Designing a nanobody against an ABM domain protein

How does a small binder grip a surface that mixes oily side chains, charges and the backbone of a β-strand? Covering nonpolar groups releases water, but covering a polar group has a cost unless it finds a new partner. This is the problem posed by the helices and strands at this site on an ABM domain-containing protein from Chloroflexota.

Target sequence: MGIRLVVSMQALPGKREVFIEESRQNAARVQNEKGCIEFKYLQDIEDPDNFILLENWADQESLELHWEGLRSRPPRSEEIRIMHGMERYEYTEGN

Starting nanobody: EVQLVESGGGLVQAGGSLRLSCVASGIILELKYLAWYRQPPGNERDWVATIFNTKLQYADSVKGRFTVSRDNAKNTLYLQMNSLEPEDTATYYCWDLMNLIWGQGTLVTVSS

In silico complex, binder last:
Amino acid sequence: MGIRLVVSMQALPGKREVFIEESRQNAARVQNEKGCIEFKYLQDIEDPDNFILLENWADQESLELHWEGLRSRPPRSEEIRIMHGMERYEYTEGN
Amino acid sequence: EVQLVESGGGLVQAGGSLRLSCVASGIILELKYLAWYRQPPGNERDWVATIFNTKLQYADSVKGRFTVSRDNAKNTLYLQMNSLEPEDTATYYCWDLMNLIWGQGTLVTVSS
């Protein structure tokens, strides 16, 4: 059972550049994790402080390993961005 | 320290109802991104439902039967489970995305 996550977030005023750089580094790191199929930040062309993170994980076990890895790292600061939504979609490989 | 404690599990006959509670300490639930998961015996953990601020999302297998609600005054997340089926038998867990923590789980057994 594959997992698609769609995470909505917004960089706080004056924090767009630091958010982009931290996100670039985060995506580069996460893309190599077990079961990570996609981990990509997208910027809203109508509101450049608004971002979508697209995550695609092979299974729940891989996603939980990813979460465990996050616990050993400093949390992302709420002084840089806020997360205001996450949608989860489960799928069987479409083959 | 943030802790999540589930309660309300038990044995119920098919067609019955249960309400699970997840009491949080060390967090403010209004600002939390919380979810219910369940782990059937011998299987991986399955997603059940999520509440992000005021937005709710349910797994297809529970839509129309399960309802999530929140009582901010009690720092408590609820899962109302109606029309229970034997396939709903599992240990149910509360998950906090912000703090990356699970509760200890509460067992729900649905008998035929």

Every structure and outcome here is a computer prediction, not a measurement. Numbering runs sequentially along each chain rather than by an antibody scheme. Target residues are always marked as such, and all others belong to the binder. Each design makes one or two swaps in the reference, the best design so far, and is compared with it.

Design 1. Are N53M and W95V together likely to hurt the interaction? N53 in CDR2 only grazes target H84, while W95 in CDR3 lies against target W67. Result: Yes, predicted binding is far worse, and the starting design remains the reference. No reliable binding pose emerges. Valine is probably too small to replace the contact between two tryptophans, though N53M may share the blame.

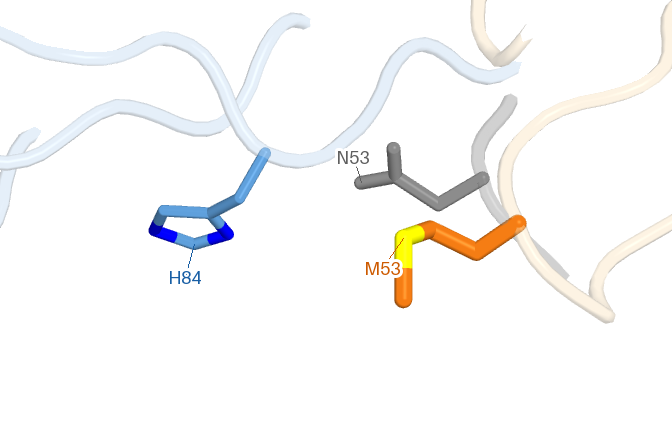
N53M near target H84, with the variant laid onto the earlier pose; in all close-ups the old side chain is gray, the new one orange and target residues blue. Here and below, any dashes link polar atoms that lie close in one sampled model; the text goes by what most predictions agree on, which may be fewer bonds.

Design 2. Suppose Y33D were introduced: what would happen to binding? Y33 in CDR1 hydrogen-bonds to the backbone of target M83. Result: It would probably weaken greatly, so Y33 stays. D33 makes no lasting contact, although M98 now meets target M83. A short, charged side chain seems poorly suited to the target's methionine-rich strand.

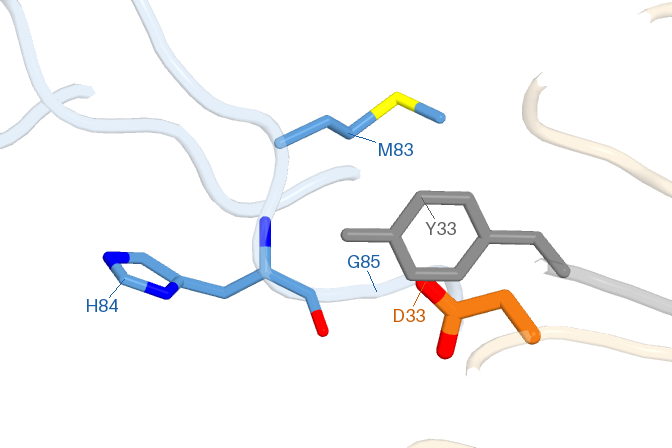
Y33D beside target M83, H84 and G85.

Design 3. What do L97R and N99E do to binding? Both are in CDR3, where L97 rests on target M83 and M86 and N99 has no stable contact. Result: They enhance predicted binding, and this design becomes the reference. R97 keeps the contact with target M86, which its long hydrocarbon stem can supply, and E99 brushes target R71. Attraction between those opposite charges may help, but the contact is marginal and neither swap can be credited alone.

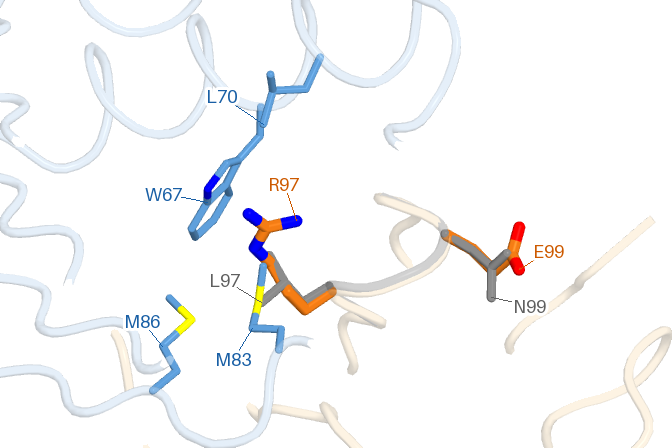
L97R and N99E, with target W67, L70, M83 and M86.

Design 4. Briefly: F52V with L100F, and binding? F52 in CDR2 covers target G85 and M86. L100 in CDR3 nestles against target W67, L70 and R71, and its backbone hydrogen-bonds to that arginine. Result: The pair severely impairs predicted binding and is dropped. The model finds no convincing pose. Valine may leave a gap over the strand, or the rigid phenyl ring may fit the helix poorly.

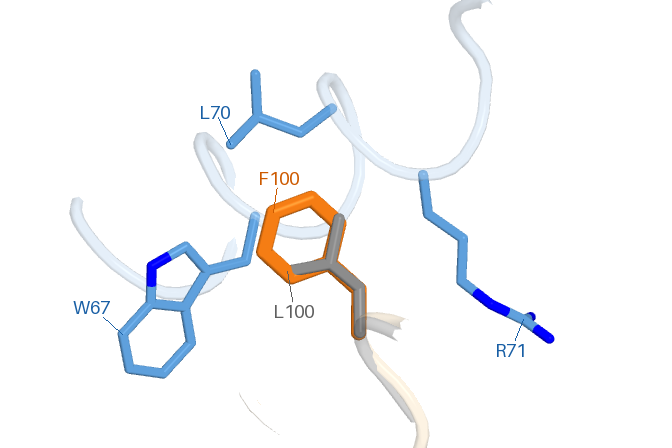
L100F laid onto the earlier pose, with target W67, L70 and R71.

Design 5. Would Q57N and R97S be worth keeping? Q57 in CDR2 lies along target E87 and R88 and hydrogen-bonds to the latter's backbone, while R97 touches target M86. Result: No, predicted binding declines sharply, and the reference stands. The binder has no dependable placement. Both swaps shorten a side chain, so asparagine may fall short of the backbone and serine may leave the methionine uncovered.

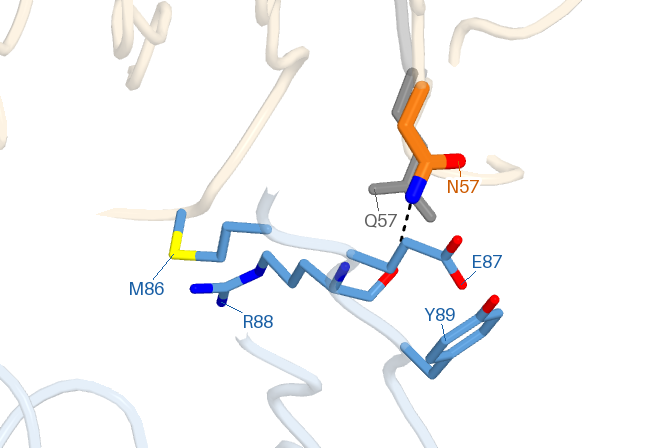
Q57N with target M86, E87, R88 and Y89.

Design 6. Is Y33I likely to hurt the interaction? The tyrosine's contact is its hydrogen bond to the backbone of target M83. Result: No, it is predicted to help, and the design becomes the new reference. I33 sits against target M83, G85 and M86, suggesting that compact nonpolar packing is worth more here than the hydrogen bond. Elsewhere, R97 reaches target M83 and E44 bonds to the backbone of target E61, while Y37 leaves target Q60 and E99 comes near the like-charged target E78.

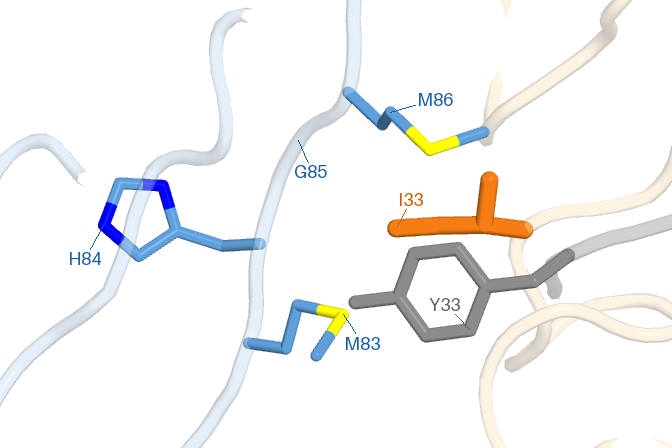
Y33I with target M83, H84, G85 and M86.

Design 7. Suppose I33L and T50M were introduced: how would binding respond? I33 spans target M83, G85 and M86, and T50 in CDR2 just skims target M86. Result: It would probably weaken, so neither is kept. L33 retains only target M86, and E44 loses its backbone bond. M50 gains contact with target M86 and E87, and F52 with target M83, evidently without compensating. Leucine's different branching may fit less well, or methionine may crowd its neighbours.

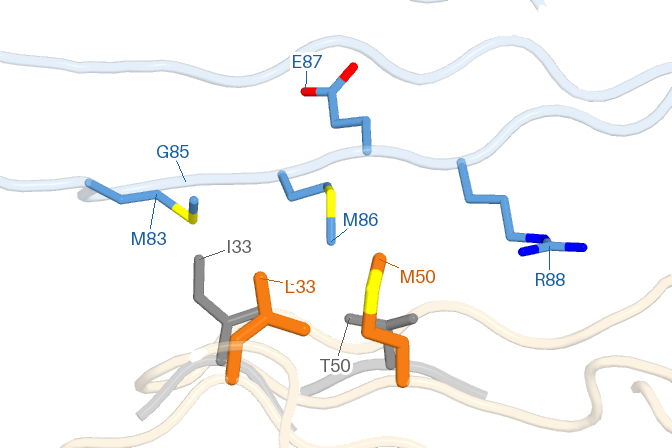
I33L and T50M, with target M83, G85, M86, E87 and R88.

Design 8. What does N53R do to binding? In the reference, N53 has no consistent partner on the target. Result: It leaves predicted binding essentially unchanged and is not adopted. R53 finds no partner either, so the added charge presumably faces water.

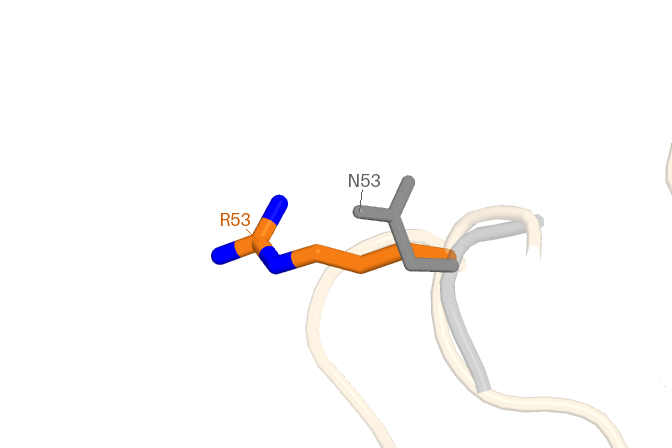
N53R, with no target residue close enough to be drawn.

Design 9. Briefly: F52I and binding? In the current reference, F52 leans on target H84. Result: Little effect is predicted, and F52 stays. I52 contacts target G85 and M86 instead, W95 also reaches target M86, and E99 no longer sits near target E78. One nonpolar contact seems to substitute for another, so a ring appears optional here.

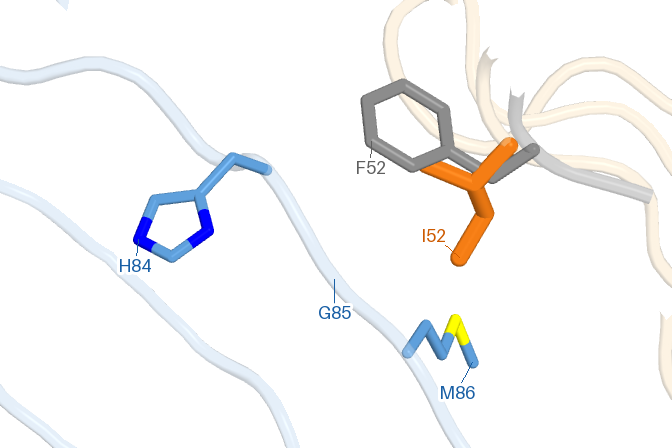
F52I with target H84, G85 and M86.

Design 10. Would I101V be worth keeping? I101 in CDR3 makes only glancing contact with target R71. Result: Not especially; predicted binding barely changes, and the reference is retained. V101 touches the same arginine just as lightly, so the carbon removed was probably doing little.

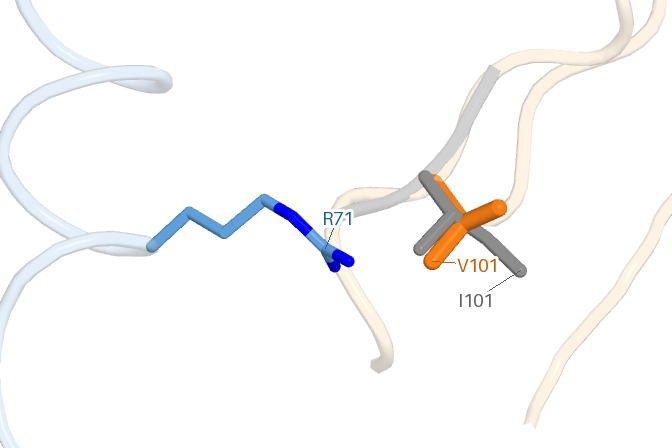
I101V near target R71.

Design 11. Is R97F likely to hurt the interaction? R97 lies across target M83 and M86. Result: No, the predicted interaction stays about the same, and R97 remains. F97 keeps both methionines and adds target V7 and W67. The position evidently needs no positive charge, but the contacts do not explain why the extra packing brings no gain.

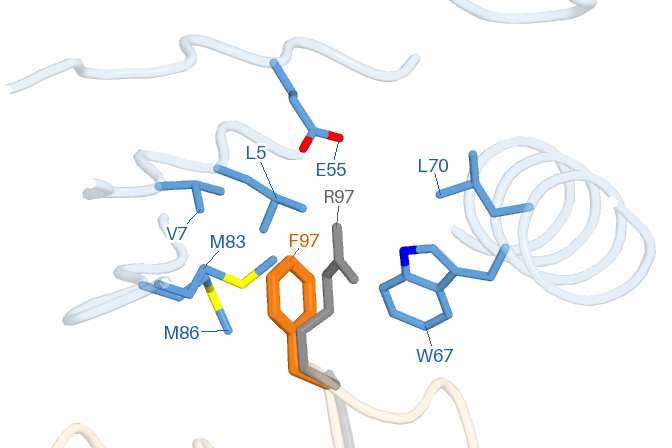
R97F with target residues including V7, W67, M83 and M86.

Design 12. Suppose I33T and L100Y were introduced: what would become of binding? I33 covers target M83, G85 and M86, and L100 meets target W67, L70 and R71. Result: It would probably weaken drastically, so both are discarded. T33 hardly reaches its three partners, whereas Y100 keeps all of its own. W95 gains target M86, and E99 parts from target E78. The smaller, more polar threonine is the likelier culprit, though tyrosine is not cleared.

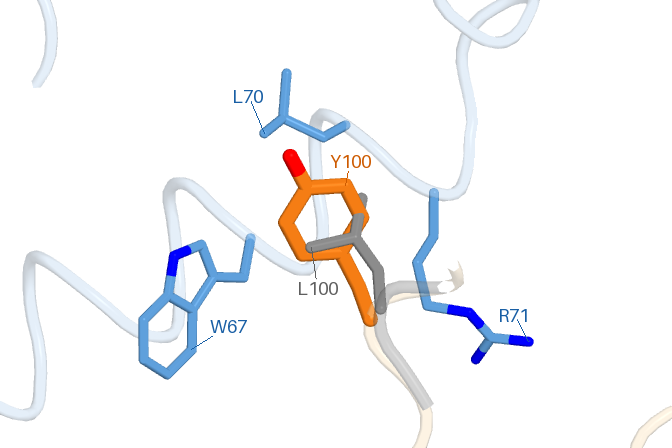
L100Y with target W67, L70 and R71.

Design 13. What does T50A do to binding? T50 has only a faint contact with target M86. Result: It impairs predicted binding, so threonine stays. A50 has no persistent contact. So light a touch hardly explains the decline, and threonine may also support the neighbouring binder side chains.

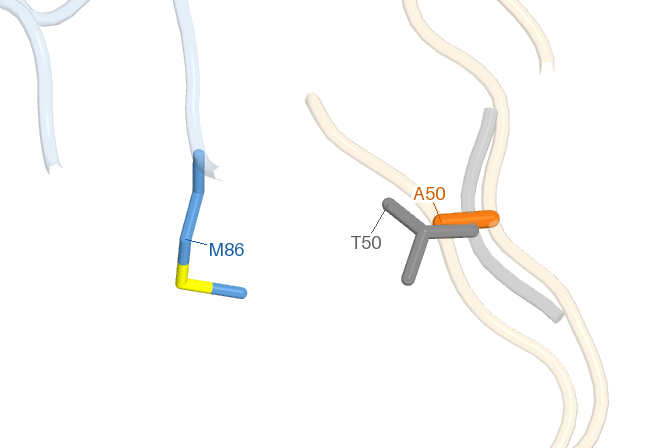
T50A near target M86.

Design 14. Briefly: W95Q with M98I, and binding? These CDR3 residues rest on target W67 and target M83, respectively. Result: Predicted binding falls steeply, and the reference holds. No trustworthy pose is found. Polar glutamine lacks tryptophan's broad face, a plausible cause given design 1, but branched isoleucine could also disturb the loop.

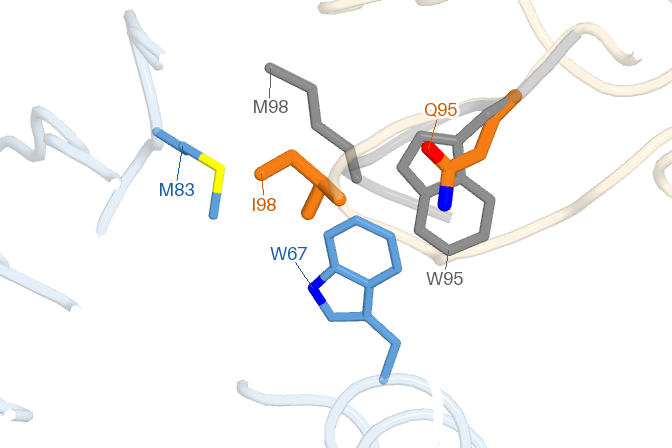
W95Q and M98I laid onto the earlier pose, with target W67 and M83.

Design 15. Would F52S and W95V be worth keeping? F52 contacts target H84, and W95 contacts target W67. Result: No, predicted binding is much poorer, and both are rejected. The model cannot place the binder with confidence. Removing two rings probably strips too much packing from strand and helix. Every design lacking W95 has fared this way, though each carried a second swap.

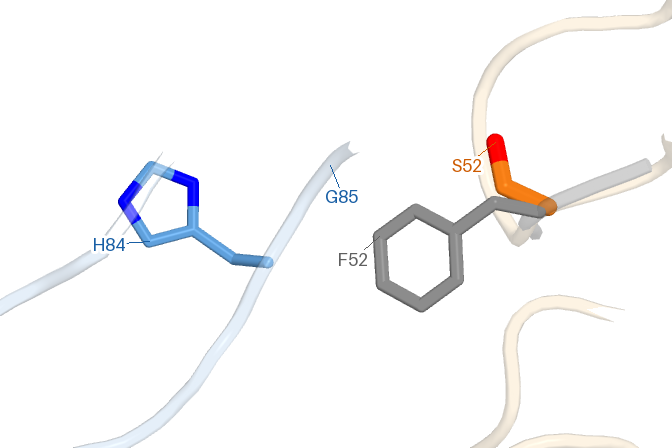
F52S laid onto the earlier pose, with target H84 and G85.

Design 16. Are K32H and N53R likely to hurt the interaction? Neither K32 in CDR1 nor N53 holds a contact with the target. Result: No, they are predicted to help, and this design becomes the reference. Neither new side chain engages the target, so direct contacts do not explain the gain. E99 leaves the vicinity of target E78, but that also happened in design 9 without benefit. Since N53R alone was neutral, H32 probably matters, alone or with R53, perhaps by shaping the loop that carries I33.

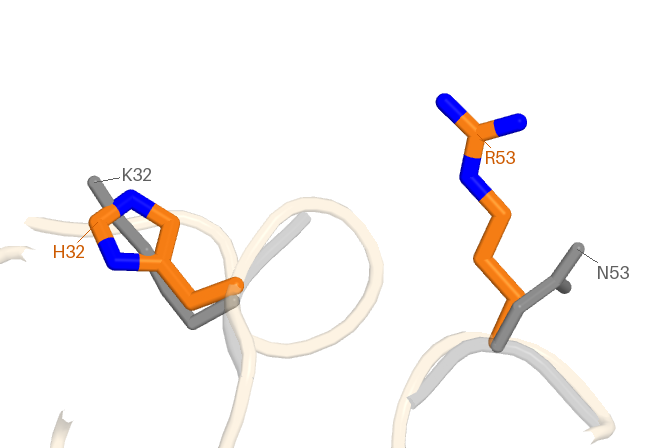
K32H and N53R, with no target residue near enough to be drawn.

Design 17. Suppose F52Y and L100G were introduced: what would binding do? F52 touches target H84, while L100 lies against target W67, L70 and R71 and bonds to that arginine through its backbone. Result: It would probably weaken greatly, so the reference is unchanged. No well-defined complex emerges. Glycine removes the side chain that meets the helix and may loosen CDR3, although tyrosine's hydroxyl could also contribute.

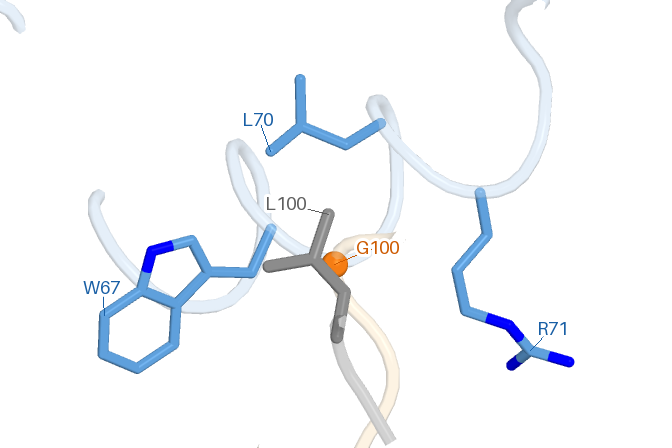
L100G with target W67, L70 and R71.

Design 18. What do I33D and R97S do to binding? Both existing residues contact target M83 and M86, and I33 also covers target G85. Result: They strongly impair predicted binding and are not kept. D33 touches target M86 and hydrogen-bonds to its backbone, S97 scarcely reaches it, and F52 gains target G85. Both swapped positions lose target M83. As in design 2, aspartate seems a poor match, and its hydrogen bond apparently cannot repay the lost packing.

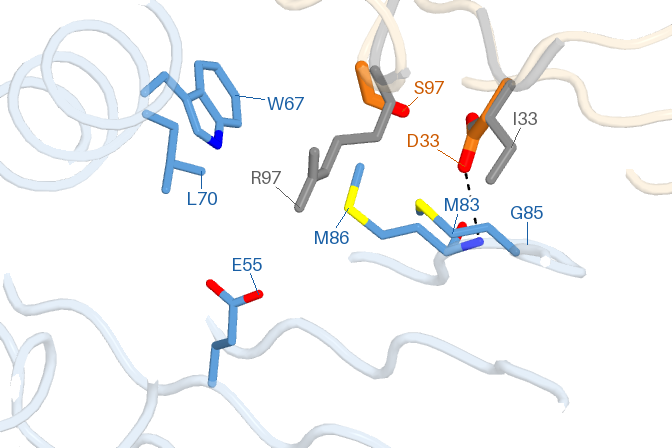
I33D and R97S, with target residues including M83, G85 and M86.

The best overall is design 16, which carries K32H, Y33I, N53R, L97R and N99E. It has a confidently modelled interface and is predicted to bind far better than the starting nanobody.

Final sequence: EVQLVESGGGLVQAGGSLRLSCVASGIILELHILAWYRQPPGNERDWVATIFRTKLQYADSVKGRFTVSRDNAKNTLYLQMNSLEPEDTATYYCWDRMELIWGQGTLVTVSS

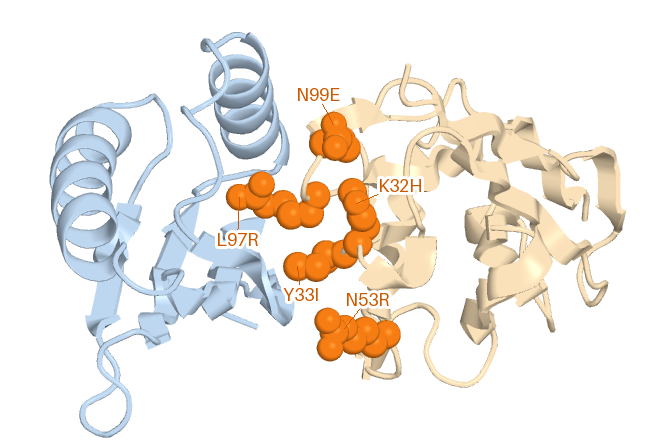
The final complex, with the target pale blue, the binder pale orange and side chains that differ from the start as orange spheres.

What does this target want from a binder? The predictions favor nonpolar cover over two patches. On the strand bearing target M83, G85 and M86, they favor isoleucine at binder position 33, supported by M98 and a sizeable side chain at 97, where arginine and phenylalanine do about equally well. Position 52 accepts phenylalanine or isoleucine, and 50 does better with threonine than alanine. On the helix bearing target W67, L70 and R71, the favored designs keep W95 and L100, although neither was changed alone.

Around these patches, Q57 bonds to the backbone of target R88, a contact likewise tested only in a paired swap. The framework adds Y37 and W47 at target R88, W102 at target E64 and W67, and a salt bridge from R45 to target E64, all untested. H32 with R53 is favored despite making no direct contact.

The predictions argue against aspartate at 33 and, less directly, against small or polar replacements at 33, 95, 97 and 100. They favor preserving close nonpolar fit on both patches, while extra contacts or a new hydrogen bond do not by themselves promise a better design.